The target is a MoaD/ThiS family protein from Solidesulfovibrio.

Target sequence: MSRAVSVRLLAGLARQAASAPPDGRLDLADGETVASLAARCGVDPAAVGTVLVNGRAAGPEVRLAPGDDVVFVPPITGG

Starting antibody Fv, numbered sequentially along each chain: VH: EVKLVESGGGLVKPGGSLKLSCAASGFTLEEYFVSWVRQTPEKRLEWVVSILFDDYKLYLDSVKGRFTVSRDNARNILYLQMTSLRSEDTAMYFCARFRQDEEDGYFIIDVWGAGTSVTVSS VL: DVLMTQTPLSLPVSLGDQASISCRSSQTLLNSDGNNLVDWFLQKPGQSPKLLIYKGSNRESGVPDRFSGSGSGTDFTLKISRVEAEDLGVYYCFQGLQVPYTFGGGTKLEIK

Modelled complex:
């Protein structure tokens, strides 16, 4: 059984991420949250506006499960 | 200032195809979460599809494989290519913009277009 | 899927009355931050929908203070303290929390 998640870093986040997975997949650590996943990818929390987990808006404390699709969205100006 | 103007609706037979357009002004489509939402003759509202940066797309399951959302960034136009149309696809189709909440990033529909009418009938 | 059930389907009122519209979700819309992720729209006759209330109780800019949203978890209410003619139309609740994003069936506010 795969313990991986899909990770997609939109727009400039992909360039900023020092440890982004090259194939967009990352093995899930025990107790992994949105925040800990961002840190493992080298994503600055201040550079993130929204996180979607399976299309659901998710806060930094949300726990992740194997097979989740995680998308990091930068802040949108003009809102 | 911020505007969405839909076009391309019409009468089409079941199994047919139609391409809707949404011209945006006052903001850059590529930078926002933008969507098609439809309203049936019974006045029910139904989210259909959304598109965000880098062609990240979300579809209502019943239209997946039949509808394709796309964007022309140079012209600031959102498209909905519809194929294999069914009578239940009859609706007014709205283009909608989601803003991102400043505090928690929750997406909120803040702008709607006027809509374009699609009728699927024999 | 999150089902959004509105009641009543039709709400006849006299101008100046208080009106109350209910929306119930099949799953909780309360997130861990304590925010209820429900939004309310008004569609006036011949117009597109317009945002009134977001995240349970926040009034959109330009919306009169006679509109208020309340509730928690799965039960939400939109109240209009004193109905005016410009308030007539169909009200929809909406959740943008999880795909597929869903609307309530609508409540028609009309004069009677």
């Amino acid at each position: 059984m795969s313990r991986a998640v899909s990770v997609r870093l939109l727009a400039g986040l992909a360039r900023q991420a020092a440890s982004a997975p090259p194939d967009g997949r990352l093995d899930l650590a025990d107790g992994e949250t949105v925040a800990s996943l961002a840190a493992r990818c080298g994503v600055d929390p201040a550079a993130v506006g929204t996180v979607l987990v399976n299309g659901r808006a998710a806060g930094p404390e949300v726990r992740l499960a194997p097979g989740d699709d995680v998308v990091f969205v930068p802040p949108i100006t003009g809102g | 200032e911020v505007k969405l103007v839909e076009s391309g609706g019409g009468l089409v037979k079941p199994g047919g195809s139609l391409k809707l357009s949404c011209a945006a002004s006052g903001f850059t489509l590529e930078e926002y979460f933008v969507s098609w939402v439809r309203q049936t003759p019974e006045k029910r509202l139904e989210w259909v599809v959304s598109i965000l940066f880098d062609d990240y797309k979300l579809y209502l399951d019943s239209v997946k494989g039949r509808f394709t959302v796309s964007r022309d960034n140079a012209r600031n136009i959102l498209y909905l290519q519809m194929t294999s149309l069914r009578s239940e696809d009859t609706a007014m189709y709205f283009c909608a913009r989601f803003r991102q909440d400043e505090e928690d990033g929750y997406f909120i529909i803040d702008v709607w277009g006027a809509g374009t009418s699609v009728t699927v009938s024999s | 899927d999150v089902l959004m059930t509105q009641t009543p389907l039709s709400l006849p009122v006299s101008l100046g009355d208080q009106a109350s519209i209910s929306c119930r979700s099949s799953q909780t819309l309360l997130n861990s931050d304590g925010n209820n992720l429900v939004d309310w729209f008004l569609q006036k006759p011949g117009q597109s929908p317009k945002l009134l209330i977001y995240k349970g109780s926040n009034r959109e800019s330009g919306v009169p203070d006679r509109f208020s949203g309340s509730g928690s978890g799965t039960d939400f209410t939109l109240k209009i303290s004193r109905v005016e003619a410009e308030d007539l139309g169909v009200y929809y609740c909406f959740q943008g929390l999880q795909v597929p994003y869903t609307f309530g069936g609508g409540t028609k506010l009309e004069i009677k």

All structures and binding outcomes described here are inferred by computation, and none is measured.

## Mutant 1

The edits are heavy-chain Y to L at position 32 and light-chain Y to N at position 101. Predicted binding is far looser than for the template, the best design so far. Heavy-chain Y32 lies against target I76 and G78 and hydrogen-bonds to the G78 backbone, while light-chain Y101 only grazes target G55. Losing Y32 seems the likelier cause, but the mutant cannot be placed reliably.

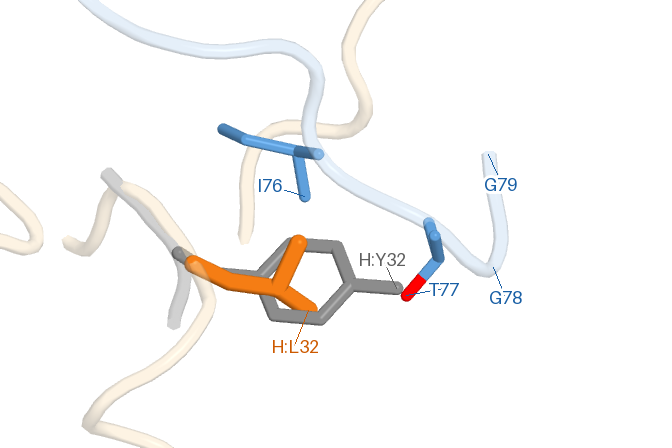
Heavy-chain Y to L at position 32, overlaid on the template pose near target I76 to G79, with the old side chain gray, the new orange and target residues blue. In every panel, a dashed line is a polar contact in that particular model; the discussion ignores those that don't recur across predictions.

## Mutant 2

With heavy-chain E to D at position 31 and E to L at position 102, the modelled grip on the target tightens. Heavy-chain E31 brushes target I76 and T77, D31 brushes only I76, and position 102 makes no lasting contact either way, so local contacts do not explain the gain. Elsewhere, light-chain V99 gains a backbone hydrogen bond with target G55. This mutant becomes the template.

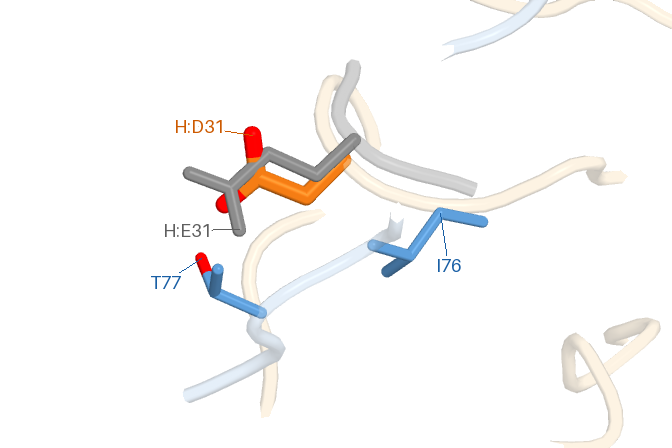
Heavy-chain E to D at position 31, beside target I76 and T77.

## Mutant 3

Heavy-chain Q to E at position 100 accompanies light-chain L to Q at position 97 and V to T at position 99. Next to the template, this mutant is predicted to bind far worse, and its pose is uncertain. Heavy-chain Q100 hydrogen-bonds to target T50 and the backbone of P74 and I76, a network that may need the donor group glutamate lacks. The light-chain edits also add polarity where nonpolar residues meet target G55 to A57.

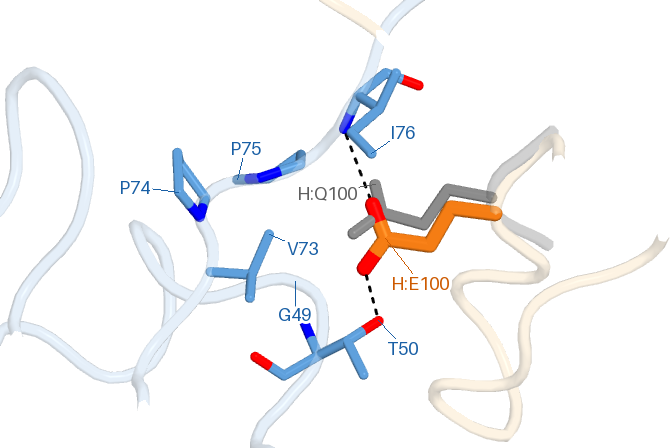
Heavy-chain Q to E at position 100, among target G49, T50 and V73 to I76.

## Mutant 4

Once heavy-chain D to T at position 104 and light-chain L to H at position 97 are introduced, the antibody becomes a much weaker predicted binder. Heavy-chain position 104 makes no stable contact before or after. Light-chain H97 keeps the backbone bond with target A57 but loses leucine's packing there, and light-chain V99 loses its bond with target G55. Histidine may fit this loop poorly.

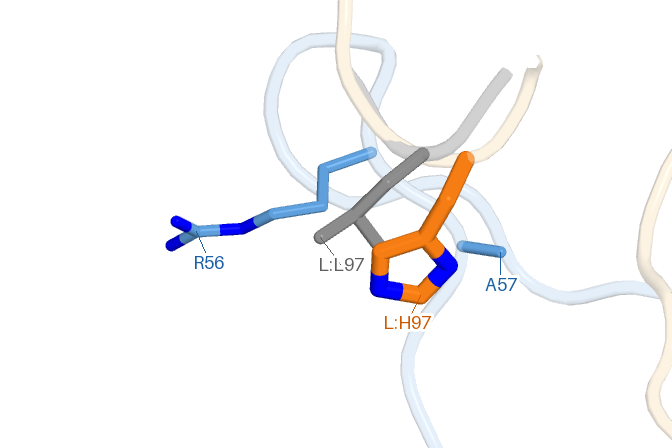
Light-chain L to H at position 97, beside target R56 and A57.

## Mutant 5

Heavy-chain D to W at position 54 and G to R at position 105 are predicted to make the antibody bind far worse. In the template, heavy-chain D54 hydrogen-bonds to target R8 and A11, and the heavy-chain G105 backbone to target T50. Bulky replacements plausibly crowd these close approaches, although no dependable structure emerges to show it.

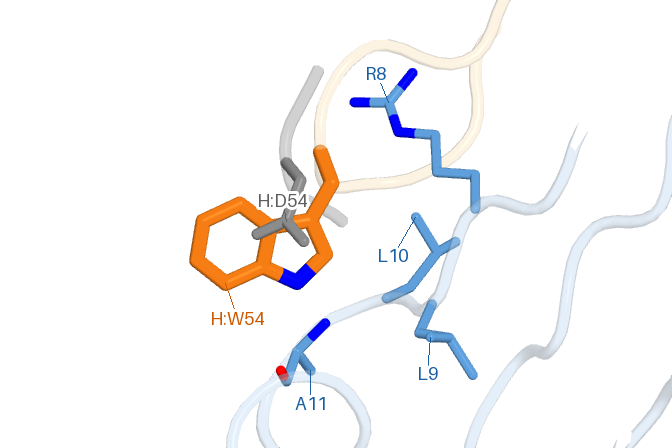
Heavy-chain D to W at position 54, beside target R8 to A11.

## Mutant 6

For heavy-chain F to V at position 33 with light-chain L to V at position 30, computed binding is higher. Neither original residue holds a contact, whereas heavy-chain V33 grazes target I76 and light-chain V30 grazes target R56. Light-chain N31 also gains a hydrogen bond to the target A57 backbone, though heavy-chain D54 loses its bond to target R8. Smaller side chains may let the loops settle more favorably. Both edits enter the template.

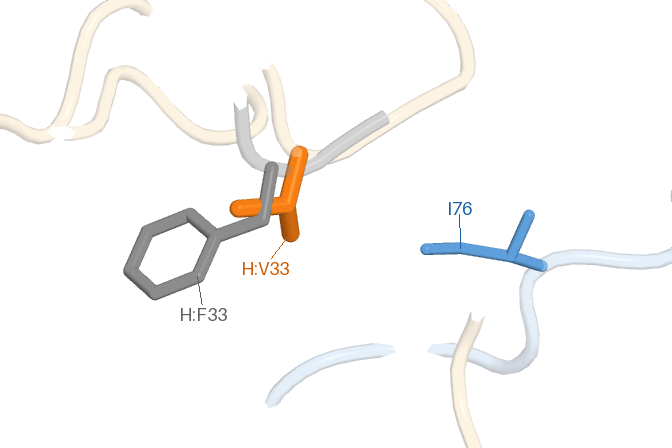
Heavy-chain F to V at position 33, beside target I76.

## Mutant 7

The edits are heavy-chain Y to Q at position 106 and light-chain V to I at position 99. Binding is expected to be far looser than the template's. Heavy-chain position 106 loses its faint contact with target A57, and light-chain I99 still rests on target G55 but without the backbone bond. Heavy-chain Q100 also lets go of target P74 and P75, suggesting a disturbance that spreads across the interface.

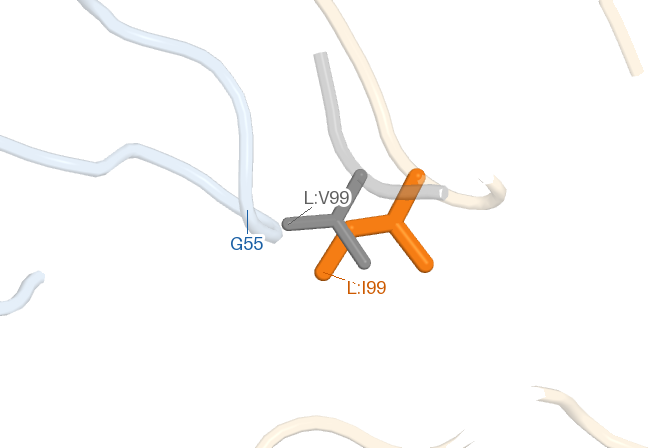
Light-chain V to I at position 99, beside target G55.

## Mutant 8

With heavy-chain D to E at position 31 and V to L at position 33, plus light-chain L to G at position 97, the predicted grip loosens greatly. Both heavy-chain positions remain marginal contacts. Light-chain G97 retains the backbone bond with target A57 but has no side chain to lay against R56 and A57. Light-chain T28 and N31 lose their bonds to that same loop, so leucine may help hold the region together.

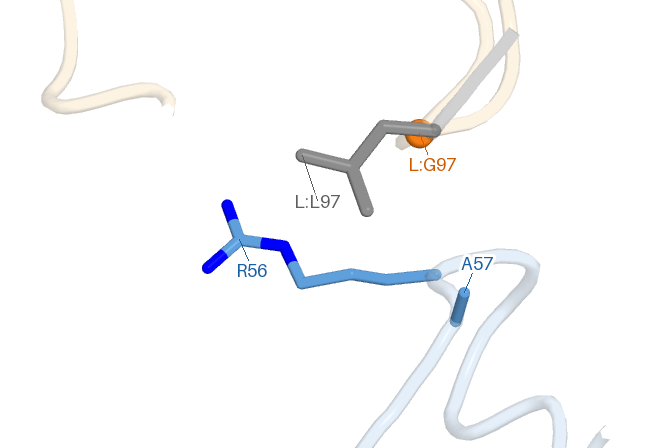
Light-chain L to G at position 97, beside target R56 and A57.

## Mutant 9

The heavy chain receives D to E at position 31, Y to R at position 32 and F to Y at position 53. Compared with the template, the mutant is modelled to bind worse. Heavy-chain R32 hydrogen-bonds to target G78 but gives up tyrosine's packing on I76, while the other edited positions keep their contacts. The cost may lie in uncovering I76, or in bringing a hydroxyl to the nonpolar patch around target L10 and V73.

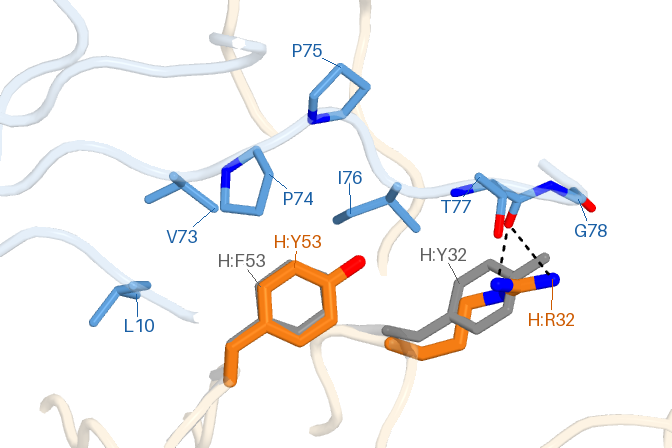
Heavy-chain F to Y at position 53 and Y to R at position 32, with target L10 and V73 to G78.

## Mutant 10

Once heavy-chain R to I at position 99 joins light-chain N to S at position 31 and D to N at position 33, the antibody becomes a tighter predicted binder. Heavy-chain I99 brushes target I76 and G79, where the template's arginine has no stable contact, and heavy-chain V33 now packs against I76. This nonpolar gain may outweigh the bond to target A57 lost at light-chain position 31. Light-chain position 33 remains without steady contact. All three edits are carried forward.

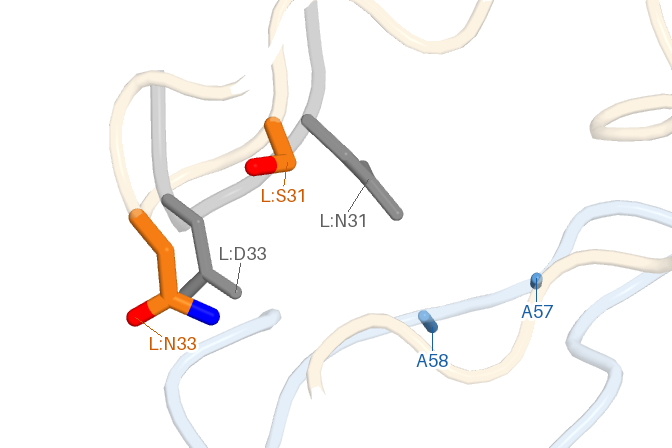
Light-chain N to S at position 31 and D to N at position 33, near target A57 and A58.

## Mutant 11

Heavy-chain L to H at position 52 and Y to F at position 56 make computed binding far worse. Heavy-chain L52 sits against target L10, which the more polar histidine only skims. Heavy-chain F56 preserves tyrosine's contacts with target R8, L10 and V71. Histidine is therefore the likelier cause, although the missing hydroxyl may also matter.

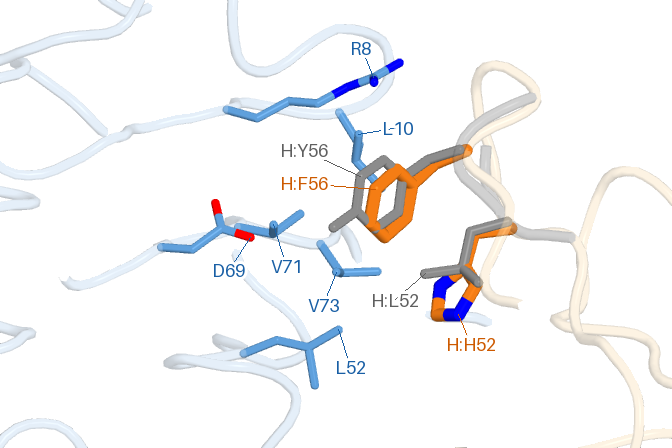
Heavy-chain Y to F at position 56 and L to H at position 52, with target R8, L10, V71 and V73.

## Mutant 12

For heavy-chain D to T at position 31, V to Y at position 33 and F to K at position 107, predicted binding is much lower. In the template, these residues respectively graze target I76 and T77, pack against I76, and cover T50. Tyrosine may be too large and lysine a poor substitute for an aromatic face, but the mutant's placement is too uncertain to tell.

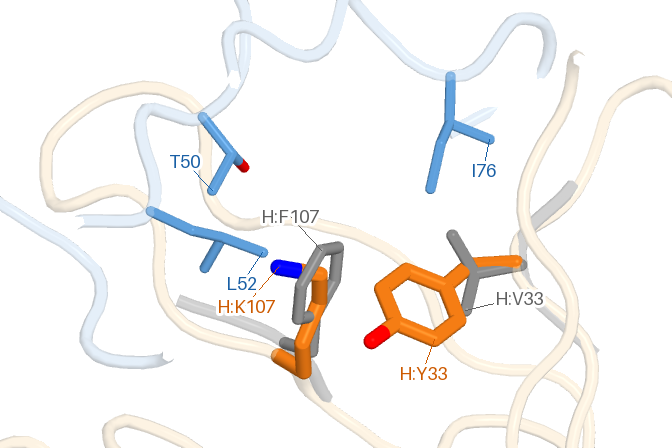
Heavy-chain F to K at position 107 and V to Y at position 33, overlaid on the template pose near target T50, L52 and I76.

## Mutant 13

The edits are heavy-chain L to F at position 102 and F to I at position 107. The modelled binder is far looser than the template. There, heavy-chain L102 now packs against target P75 and heavy-chain F107 against target T50, and both contacts vanish in the mutant. Since both replacements are hydrophobic, shape appears to matter as well as nonpolar character.

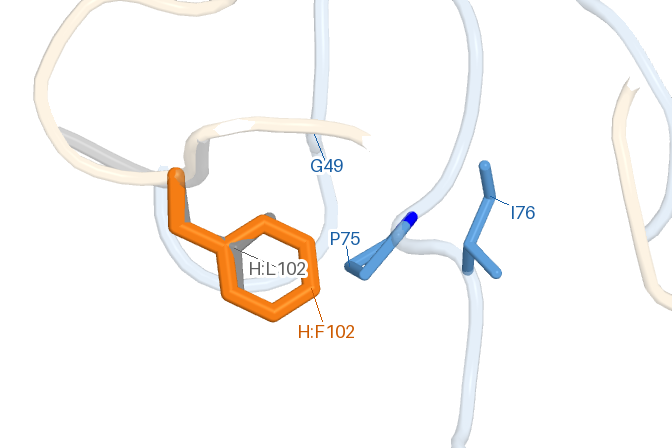
Heavy-chain L to F at position 102, near target G49, P75 and I76.

## Mutant 14

With heavy-chain F to I at position 53, Q to Y at position 100 and Y to W at position 106, the expected grip loosens sharply, and no convincing pose remains. Heavy-chain F53 normally spans target L10, A11, V73, P74 and I76, probably too broad a patch for isoleucine. Tyrosine is also unlikely to reproduce the hydrogen bonds of heavy-chain Q100. Heavy-chain Y106 only skims target A57, but its edit cannot be discounted.

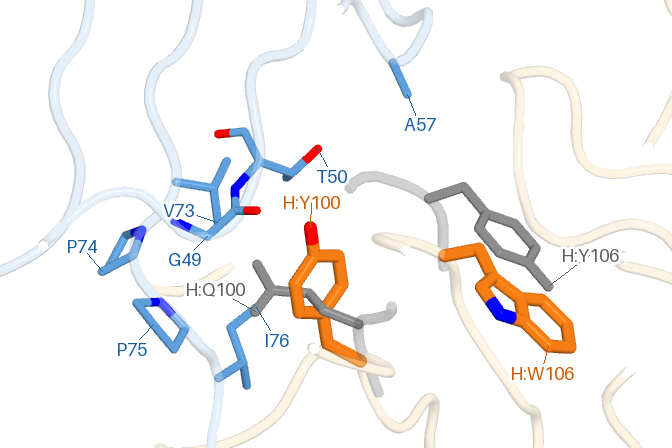
Heavy-chain Q to Y at position 100 and Y to W at position 106, with target T50, A57 and V73 to I76.

## Mutant 15

Heavy-chain Q to N at position 100 is paired with light-chain T to D at position 28. Relative to the template, the mutant is predicted to bind far worse. Heavy-chain N100 keeps all of glutamine's contacts. Light-chain D28, however, loses the backbone bond to target R56 despite its complementary charge, and light-chain Q98 loses its bond to target N54. The contacts point to the light chain, though the shorter amide could contribute.

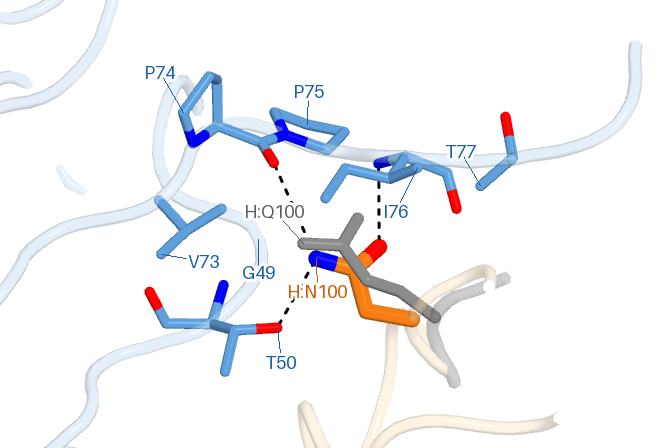
Heavy-chain Q to N at position 100, among target G49, T50 and V73 to T77.

## Mutant 16

Once heavy-chain D to W at position 54 and G to L at position 105 are introduced, predicted binding becomes far weaker, with no reliable pose. Heavy-chain D54 ordinarily touches target L10 and bonds to the A11 backbone, while heavy-chain G105 bonds to target T50. The result echoes mutant 5, but their shared tryptophan leaves the effect of replacing glycine unresolved.

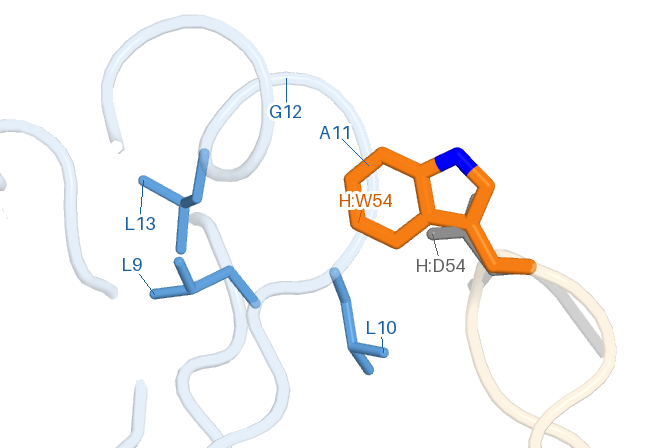
Heavy-chain D to W at position 54, overlaid on the template pose near target L9 to L13.

## Mutant 17

Heavy-chain Y to Q at position 56 and G to N at position 105 are expected to make binding far worse. Glutamine removes the ring that covers target R8, L10 and V71, and a side chain at heavy-chain position 105 may hinder the backbone's approach to target T50. Without a trustworthy pose, both explanations remain tentative.

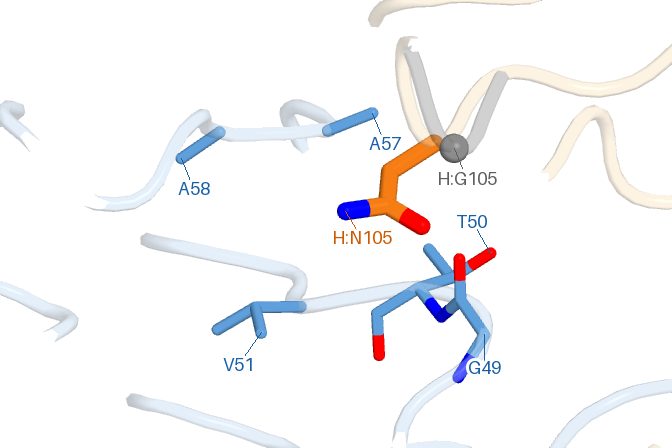
Heavy-chain G to N at position 105, overlaid on the template pose near target G49 to V51, A57 and A58.

## What the predictions favor

The best design is mutant 10, which also carries the edits of mutants 2 and 6 and is predicted to bind far better than the start, with a confidently modelled interface.

Final sequence: VH: EVKLVESGGGLVKPGGSLKLSCAASGFTLEDYVVSWVRQTPEKRLEWVVSILFDDYKLYLDSVKGRFTVSRDNARNILYLQMTSLRSEDTAMYFCARFIQDLEDGYFIIDVWGAGTSVTVSS VL: DVLMTQTPLSLPVSLGDQASISCRSSQTLVSSNGNNLVDWFLQKPGQSPKLLIYKGSNRESGVPDRFSGSGSGTDFTLKISRVEAEDLGVYYCFQGLQVPYTFGGGTKLEIK

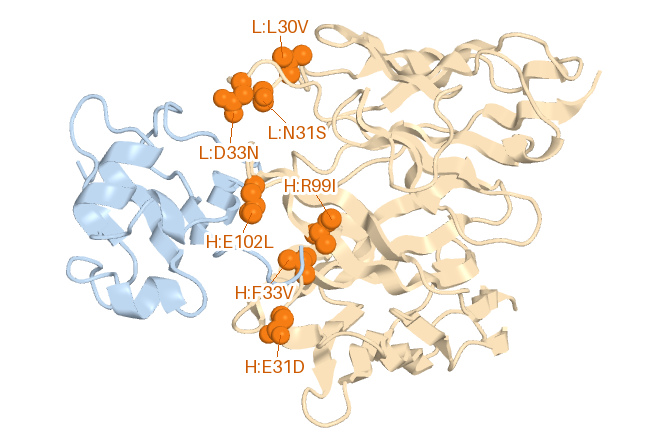
The final complex, with the target pale blue, the binder pale orange and side chains that differ from the start as orange spheres.

The predictions favor nonpolar and aromatic cover for the target surface around L10, V73 and I76, supplied by heavy-chain Y32, V33, L52, F53 and Y56, with a compact D54 bonding to the target A11 backbone. Around target T50 and P74 to I76, they favor a hydrogen-bonding glutamine at heavy-chain position 100, supported by leucine at 102, glycine at 105 and phenylalanine at 107. Light-chain T28, L97, Q98 and V99 hold the target loop from N54 to A57 through packing and hydrogen bonds involving backbone atoms.

Because every mutant combines edits, preferences at single positions remain inferences. The predicted gains come from editing residues with little or no contact, mostly toward smaller or uncharged side chains. The predictions disfavor adding bulk at close approaches, placing polar groups on nonpolar patches and removing well-packed aromatic rings, and even conservative edits of established contacts appear risky.